# Editing a minibinder against a Prosthecochloris efflux adaptor

The target is the efflux RND transporter periplasmic adaptor subunit from Prosthecochloris.

Target sequence: MAVSFCLVLGACHGGGESLPSAAHDVVRAETDGVAEALQVVRPGGEDVIAVPSSAVFMRGQLEGLQVLGPDGAMSVRWVRTGSEMDGTVAVLSGLDAGEIVVVPYDPSLEEGDLVTPKQ

Starting binder, 69 residues: QSLDEEIYEAFRRIFEEYPDDPTAFQRAGERAIRAILRARGVPEGEPLLAYYIFALADFYDEARRRRRQ

The target site spans strands bearing Leu62, Ser75, Arg77, Trp78, Arg80 and Ser93, and loops bearing Gln61, Gly94, Asp96 and Glu111. The binder meets it with helices 2 and 3. Every structure and binding outcome here is computed, not measured.

All edits are to the binder. Each mutant is made from and compared with the reference, the best design so far, initially the starting binder.

## Alanine in place of Asp58

Problem: Would this edit help or hurt the interaction?

Solution: It is predicted to hurt greatly. On helix 3, Asp58 forms a salt bridge with target Arg80 and a hydrogen bond with target Ser93. Alanine can make neither, which may be why the mutant cannot be placed reliably.

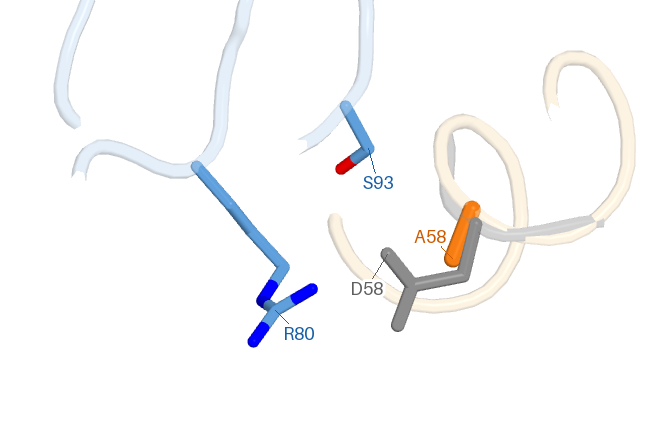
Alanine (orange) in place of Asp58 (gray), overlaid on the reference pose beside target Arg80 and Ser93 (blue). Dashes in these pictures mark polar contacts in a single prediction; a bond that most other predictions lack is treated as absent in the text.

## Alanine in place of Glu30, phenylalanine in place of Arg64

Problem: Is this mutant going to bind worse?

Solution: Yes, far worse in the prediction. Glu30 only grazes target Trp78, while Arg64 pairs with target Asp96. Removing both charges leaves the binding geometry uncertain, and neither edit can be blamed alone.

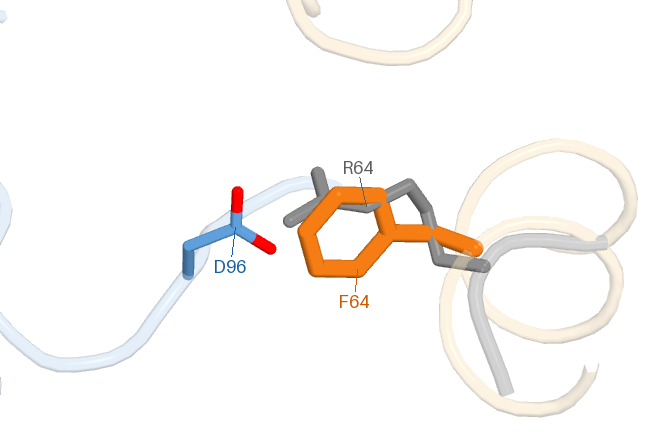
Phenylalanine in place of Arg64, overlaid on the reference pose beside target Asp96.

## Valine in place of Ala57

Problem: Keep, cut or indifferent?

Solution: Keep; predicted binding improves greatly. Ala57, on helix 3, rests against target Ser93, and valine also reaches target Trp78. Its two extra methyl groups probably fill space beside the aromatic ring. Binder Gln26 loses a hydrogen bond to the target Val76 backbone, and binder Asp61 no longer sits near the like charge of target Asp96. This mutant becomes the reference.

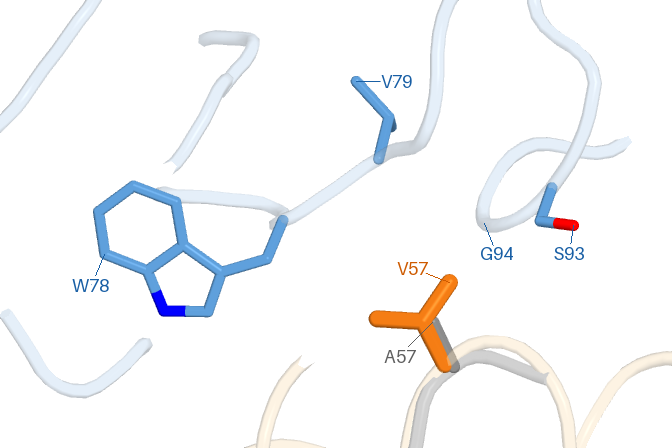
Valine in place of Ala57, with the binders overlaid beside target Trp78, Val79 and Ser93.

## Arginine in place of Pro22, alanine in place of Val57

Problem: What happens to complex formation?

Solution: It is predicted to be disfavoured. Like proline, Arg22 lies against target Arg77, but it brings a like charge. It gains a salt bridge to target Asp96 as binder Arg64 loses its own. Ala57 gives up target Trp78, a likely part of the cost.

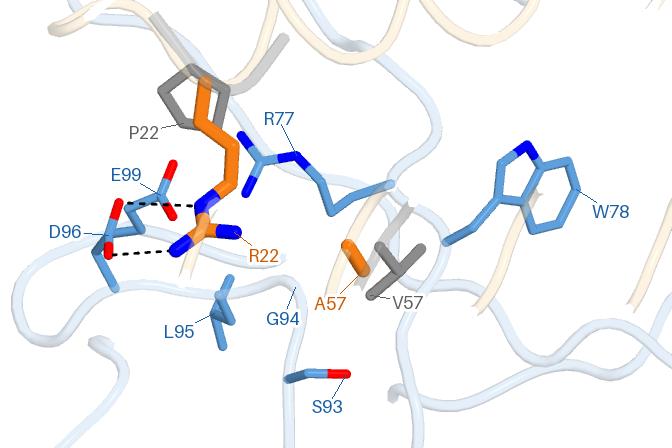
Arginine in place of Pro22 and alanine in place of Val57, with target Arg77, Trp78, Ser93 and Asp96.

## Serine in place of Val57

Problem: Is binding gained or reduced?

Solution: Modelled binding is sharply reduced. Serine only brushes target Trp78 and Ser93, where valine nestles against both. A small polar group seems a poor filler for this space.

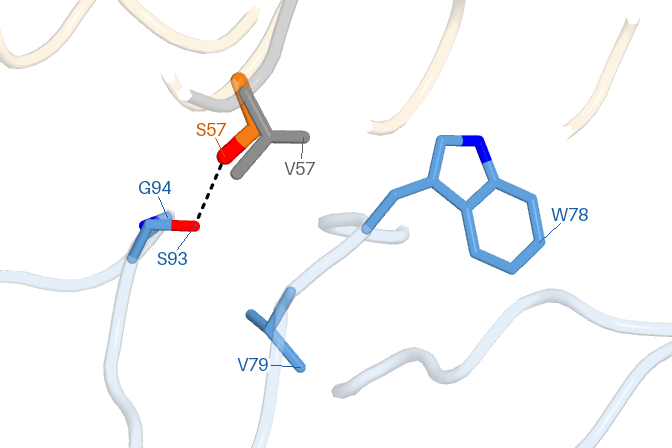
Serine in place of Val57, near target Trp78 and Ser93.

## Threonine in place of Ile36

Problem: Can this edit be made without losing binding?

Solution: Yes, binding is expected to hold steady. Neither side chain at this helix 2 position makes lasting contact with the target. The reference keeps Ile36.

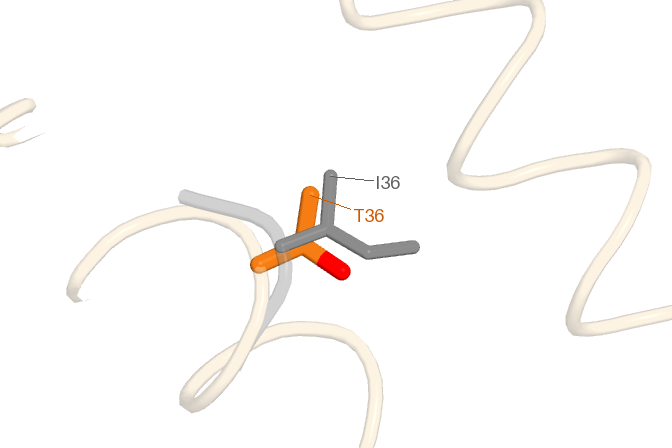
Threonine in place of Ile36, with no target residue near enough to draw.

## Valine in place of Thr23

Problem: Would this edit help or hurt?

Solution: It is predicted to hurt. Thr23, on helix 2, hydrogen-bonds to target Arg77. Valine, similar in shape but lacking the hydroxyl, leans on target Ser75 instead, and binder Gln26 stops packing against target Arg77. The hydroxyl appears to matter.

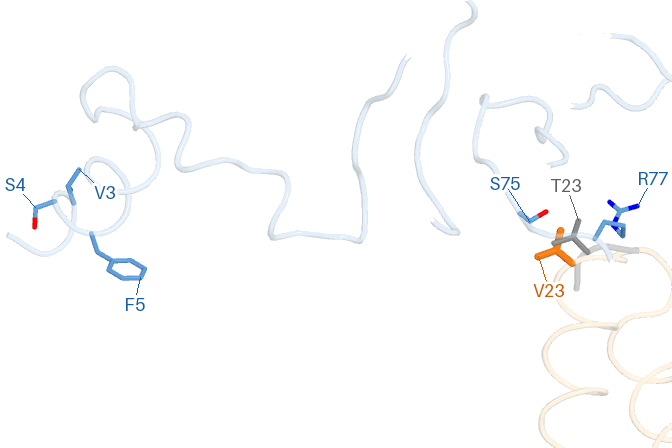
Valine in place of Thr23, near target Ser75 and Arg77.

## Glutamine in place of Asp61

Problem: Will this mutant bind worse?

Solution: No, it is computed to bind about equally. Glutamine retains aspartate's contact with target Ser93 but loses the hydrogen bond to the target Gly94 backbone, suggesting that bond is dispensable. The reference stands.

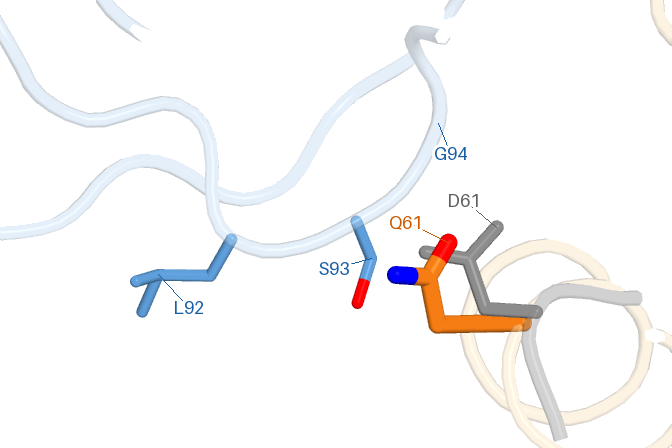
Glutamine in place of Asp61, near target Ser93 and Gly94.

## Tyrosine in place of Pro47, tryptophan in place of Ile53

Problem: What is the call: keep, cut or indifferent?

Solution: Cut; predicted binding falls steeply. Tyr47 settles against target Gln61, which proline hardly reaches, and Trp53 meets target Leu62 and Trp78 as isoleucine does. These contacts do not explain the loss, though the added bulk may fit poorly.

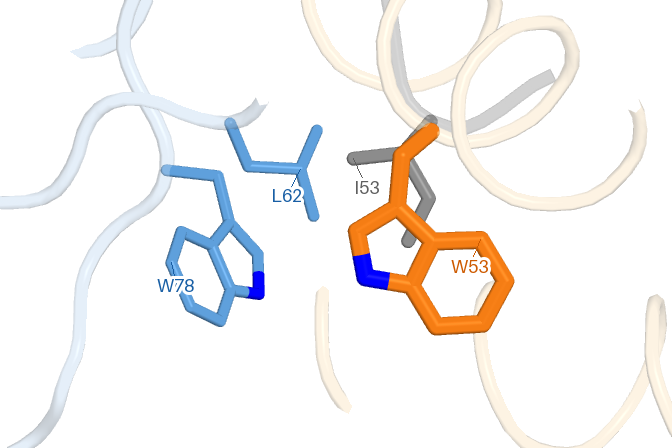
Tryptophan in place of Ile53, near target Leu62 and Trp78.

## Glutamate in place of Gln26, alanine in place of Asp58

Problem: How does complex formation respond?

Solution: It is predicted to be strongly disfavoured. Gln26 lies against target Arg77 and Trp78, hydrogen-bonding to the latter's backbone, and Asp58 pairs with target Arg80. The mutant has no dependable placement. Ala58 alone severely harms the starting binder, so glutamate's share is unknown.

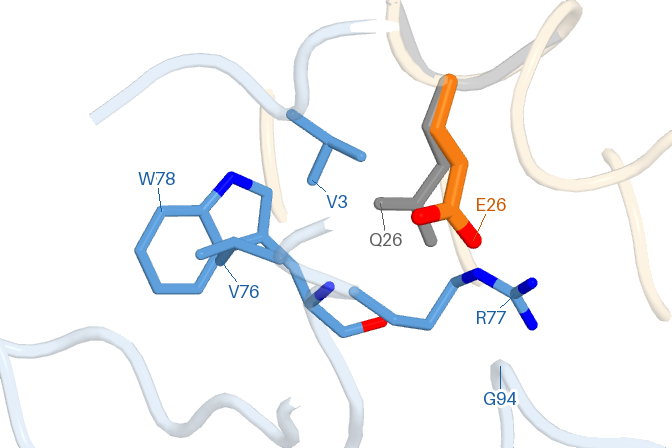
Glutamate in place of Gln26, overlaid on the reference pose beside target Arg77 and Trp78.

## Isoleucine in place of Thr23

Problem: Does binding rise or fall?

Solution: It is predicted to fall a long way. Like valine, isoleucine trades the hydrogen bond with target Arg77 for packing against target Ser75. Nonpolar contact again seems no substitute for the hydroxyl.

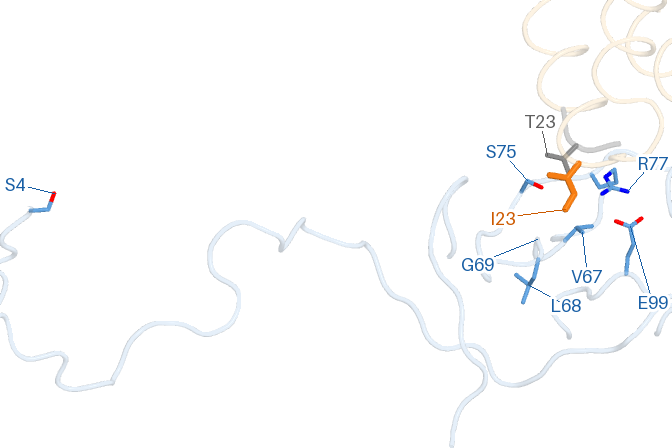
Isoleucine in place of Thr23, near target Ser75 and Arg77.

## Methionine in place of Ala50, threonine in place of Asp58

Problem: Can this mutant be ordered without worrying about binding?

Solution: No, a large drop is expected. Ala50 sits against target Leu62, where methionine may need more room, and neutral threonine cannot replace the salt bridge to target Arg80. No trustworthy pose emerges, and either edit could contribute.

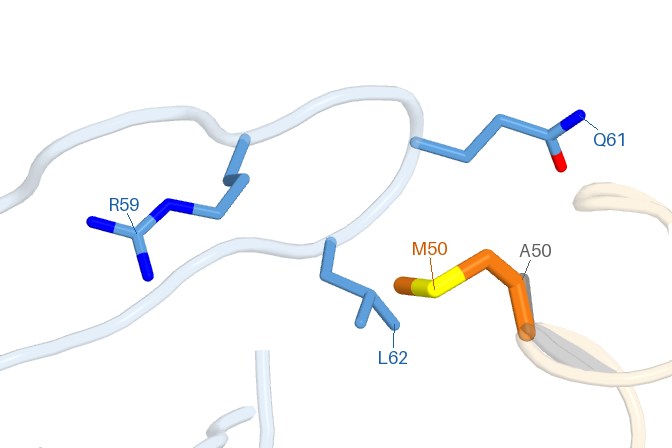
Methionine in place of Ala50, overlaid on the reference pose beside target Gln61 and Leu62.

## Alanine in place of Phe54, asparagine in place of Arg64

Problem: Would these edits help or hurt?

Solution: Neither, by the prediction. Phe54's packing against target Gln61, Leu62 and Arg80 disappears, as does Arg64's salt bridge to target Asp96, while binder Val57 gains contact with target Val79. The lost contacts may be minor or compensated. The reference is unchanged.

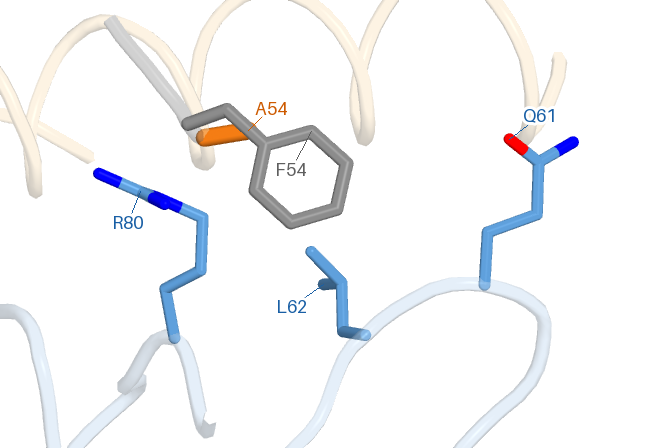
Alanine in place of Phe54, near target Gln61, Leu62 and Arg80.

## Asparagine in place of Asp58

Problem: Is this mutant going to bind worse?

Solution: Yes, computed binding is worse. Asparagine has nearly aspartate's shape, but offers target Arg80 a hydrogen bond instead of a salt bridge and packing. The negative charge itself probably counts.

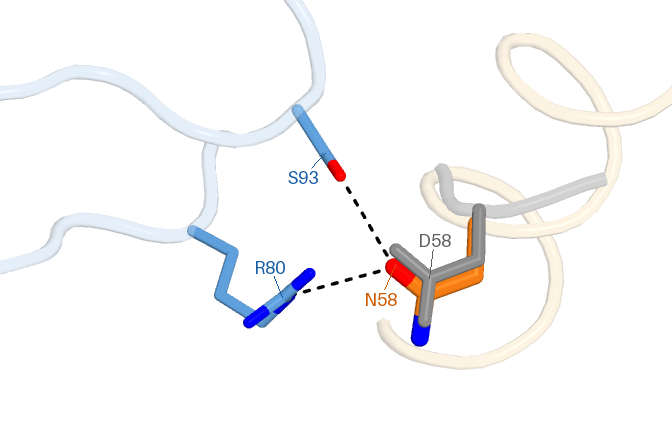
Asparagine in place of Asp58, near target Arg80 and Ser93.

## Lysine in place of Gln26

Problem: Keep, cut or indifferent?

Solution: Cut; modelled binding is far worse. Lysine reaches target Glu111 for a salt bridge and bonds to the target Val76 backbone, but abandons glutamine's packing and backbone hydrogen bond at target Trp78. Binder Asp61 also loses its packing against target Ser93. The new contacts apparently cannot repay these losses.

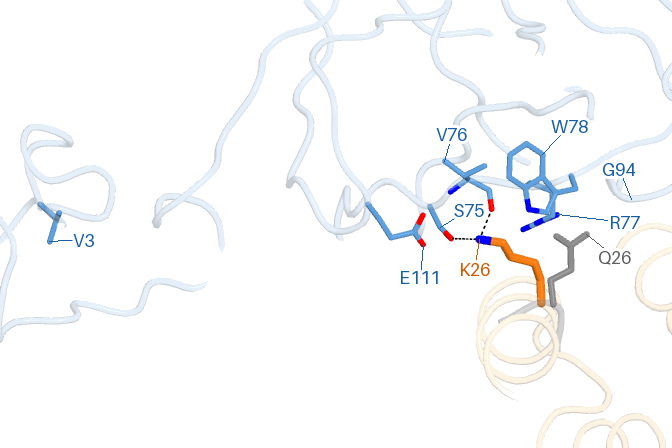
Lysine in place of Gln26, near target Val76, Trp78 and Glu111.

## Methionine in place of Arg34, alanine in place of Val57

Problem: What is the effect on complex formation?

Solution: It is predicted to be heavily disfavoured. Neither residue at binder position 34 steadily touches the target. Ala57 loses target Trp78, and binder Asp61 again approaches the like charge of target Asp96, so undoing the valine is the likelier cause.

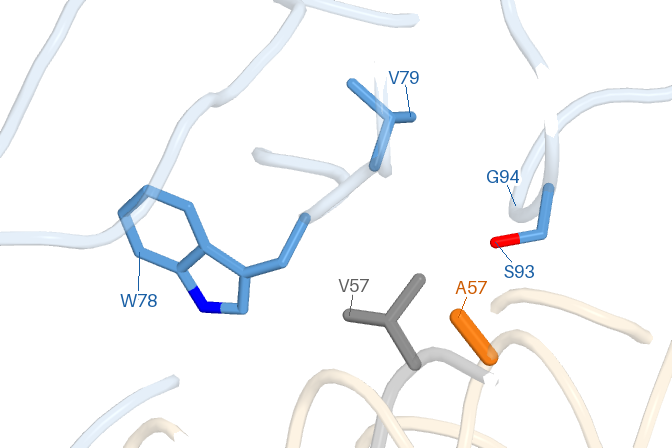
Alanine in place of Val57, near target Trp78 and Ser93.

## Threonine in place of Val57

Problem: Is binding gained or reduced?

Solution: Reduced, in the prediction. Threonine hydrogen-bonds to target Ser93 but lacks valine's packing against target Trp78, and binder Asp58 loses packing against target Arg80. The loss is smaller than with serine, suggesting that branched shape and nonpolar character both matter.

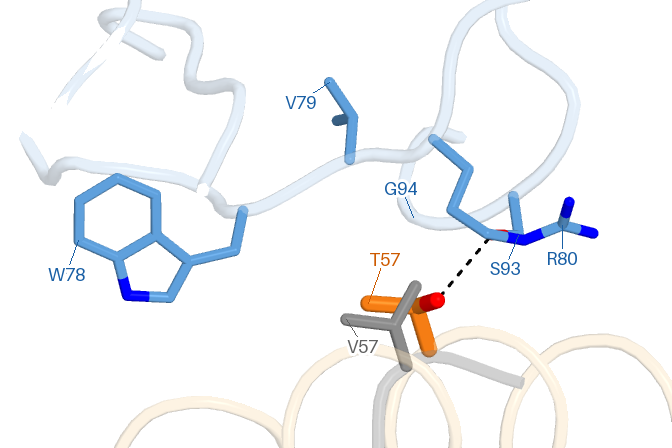
Threonine in place of Val57, near target Trp78, Arg80 and Ser93.

## Glycine in place of Pro47, isoleucine in place of Phe54

Problem: Can these edits be made without losing binding?

Solution: Yes, binding is expected to improve. Gly47, like proline, only skims target Gln61. Ile54 keeps phenylalanine's packing against target Leu62 and Arg80 but not Gln61, and binder Thr23 gains a hydrogen bond to target Ser75. The binder may seat better, though neither edit can be credited alone. This mutant becomes the reference.

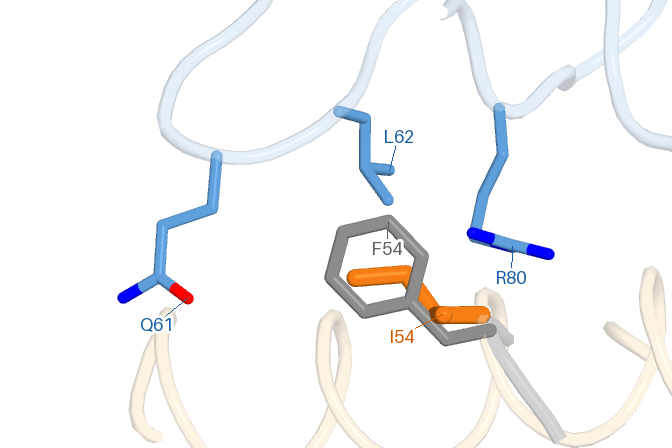
Isoleucine in place of Phe54, near target Gln61, Leu62 and Arg80.

## Asparagine in place of Gly47, valine in place of Ile53

Problem: Would this pair help or hurt?

Solution: Neither, really; predicted binding is about level. Asn47 adds a hydrogen bond to target Gln61, and the smaller Val53 still meets target Leu62 and Trp78. The edits are not carried forward.

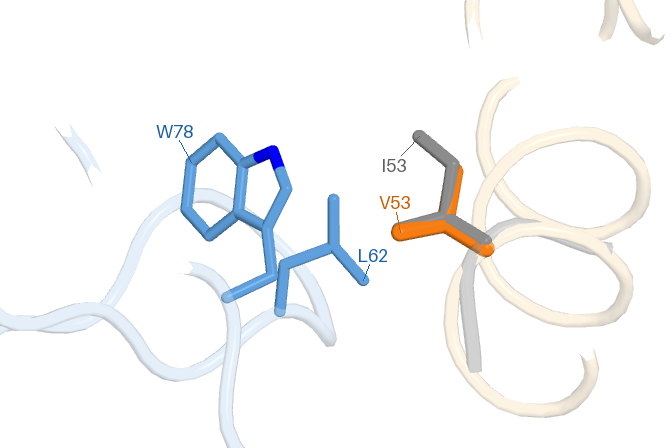
Valine in place of Ile53, near target Leu62 and Trp78.

## The resulting design and what the target wants

The best design has glycine in place of Pro47, isoleucine in place of Phe54 and valine in place of Ala57. It is predicted to bind far better than the start, with a confidently modelled interface.

Final sequence: QSLDEEIYEAFRRIFEEYPDDPTAFQRAGERAIRAILRARGVPEGEGLLAYYIIALVDFYDEARRRRRQ

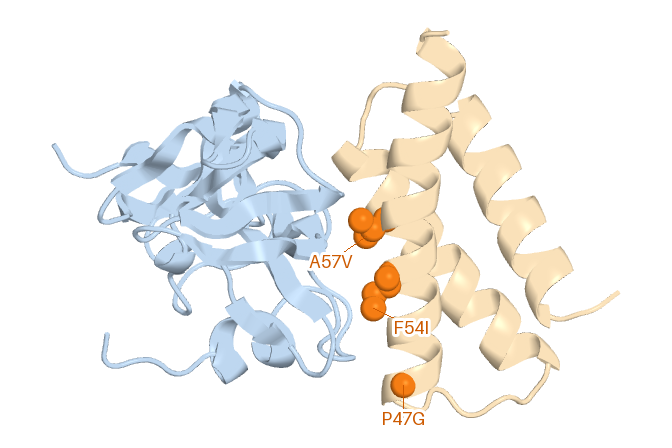
The final complex, with the target pale blue, the binder pale orange and side chains that differ from the start as orange spheres.

On binder helix 3, the predictions favour a branched nonpolar valine at 57 against target Trp78 and Ser93, beside a negatively charged aspartate at 58 for target Arg80. Binder Ala50, Ile53 and Ile54 cover target Leu62 with aliphatic side chains. On helix 2, they favour hydrogen bonding: Thr23 to target Ser75 and Arg77, and Gln26 to the target Trp78 backbone.

The predictions tolerate the single edits tried at binder positions 36 and 61, and the joint loss of contacts at 54 and 64. They disfavour smaller or polar residues at 57, neutral ones at 58, nonpolar ones at 23 and lysine at 26. Added bulk at 47, 50 and 53 also warrants caution, although that evidence comes only from paired edits.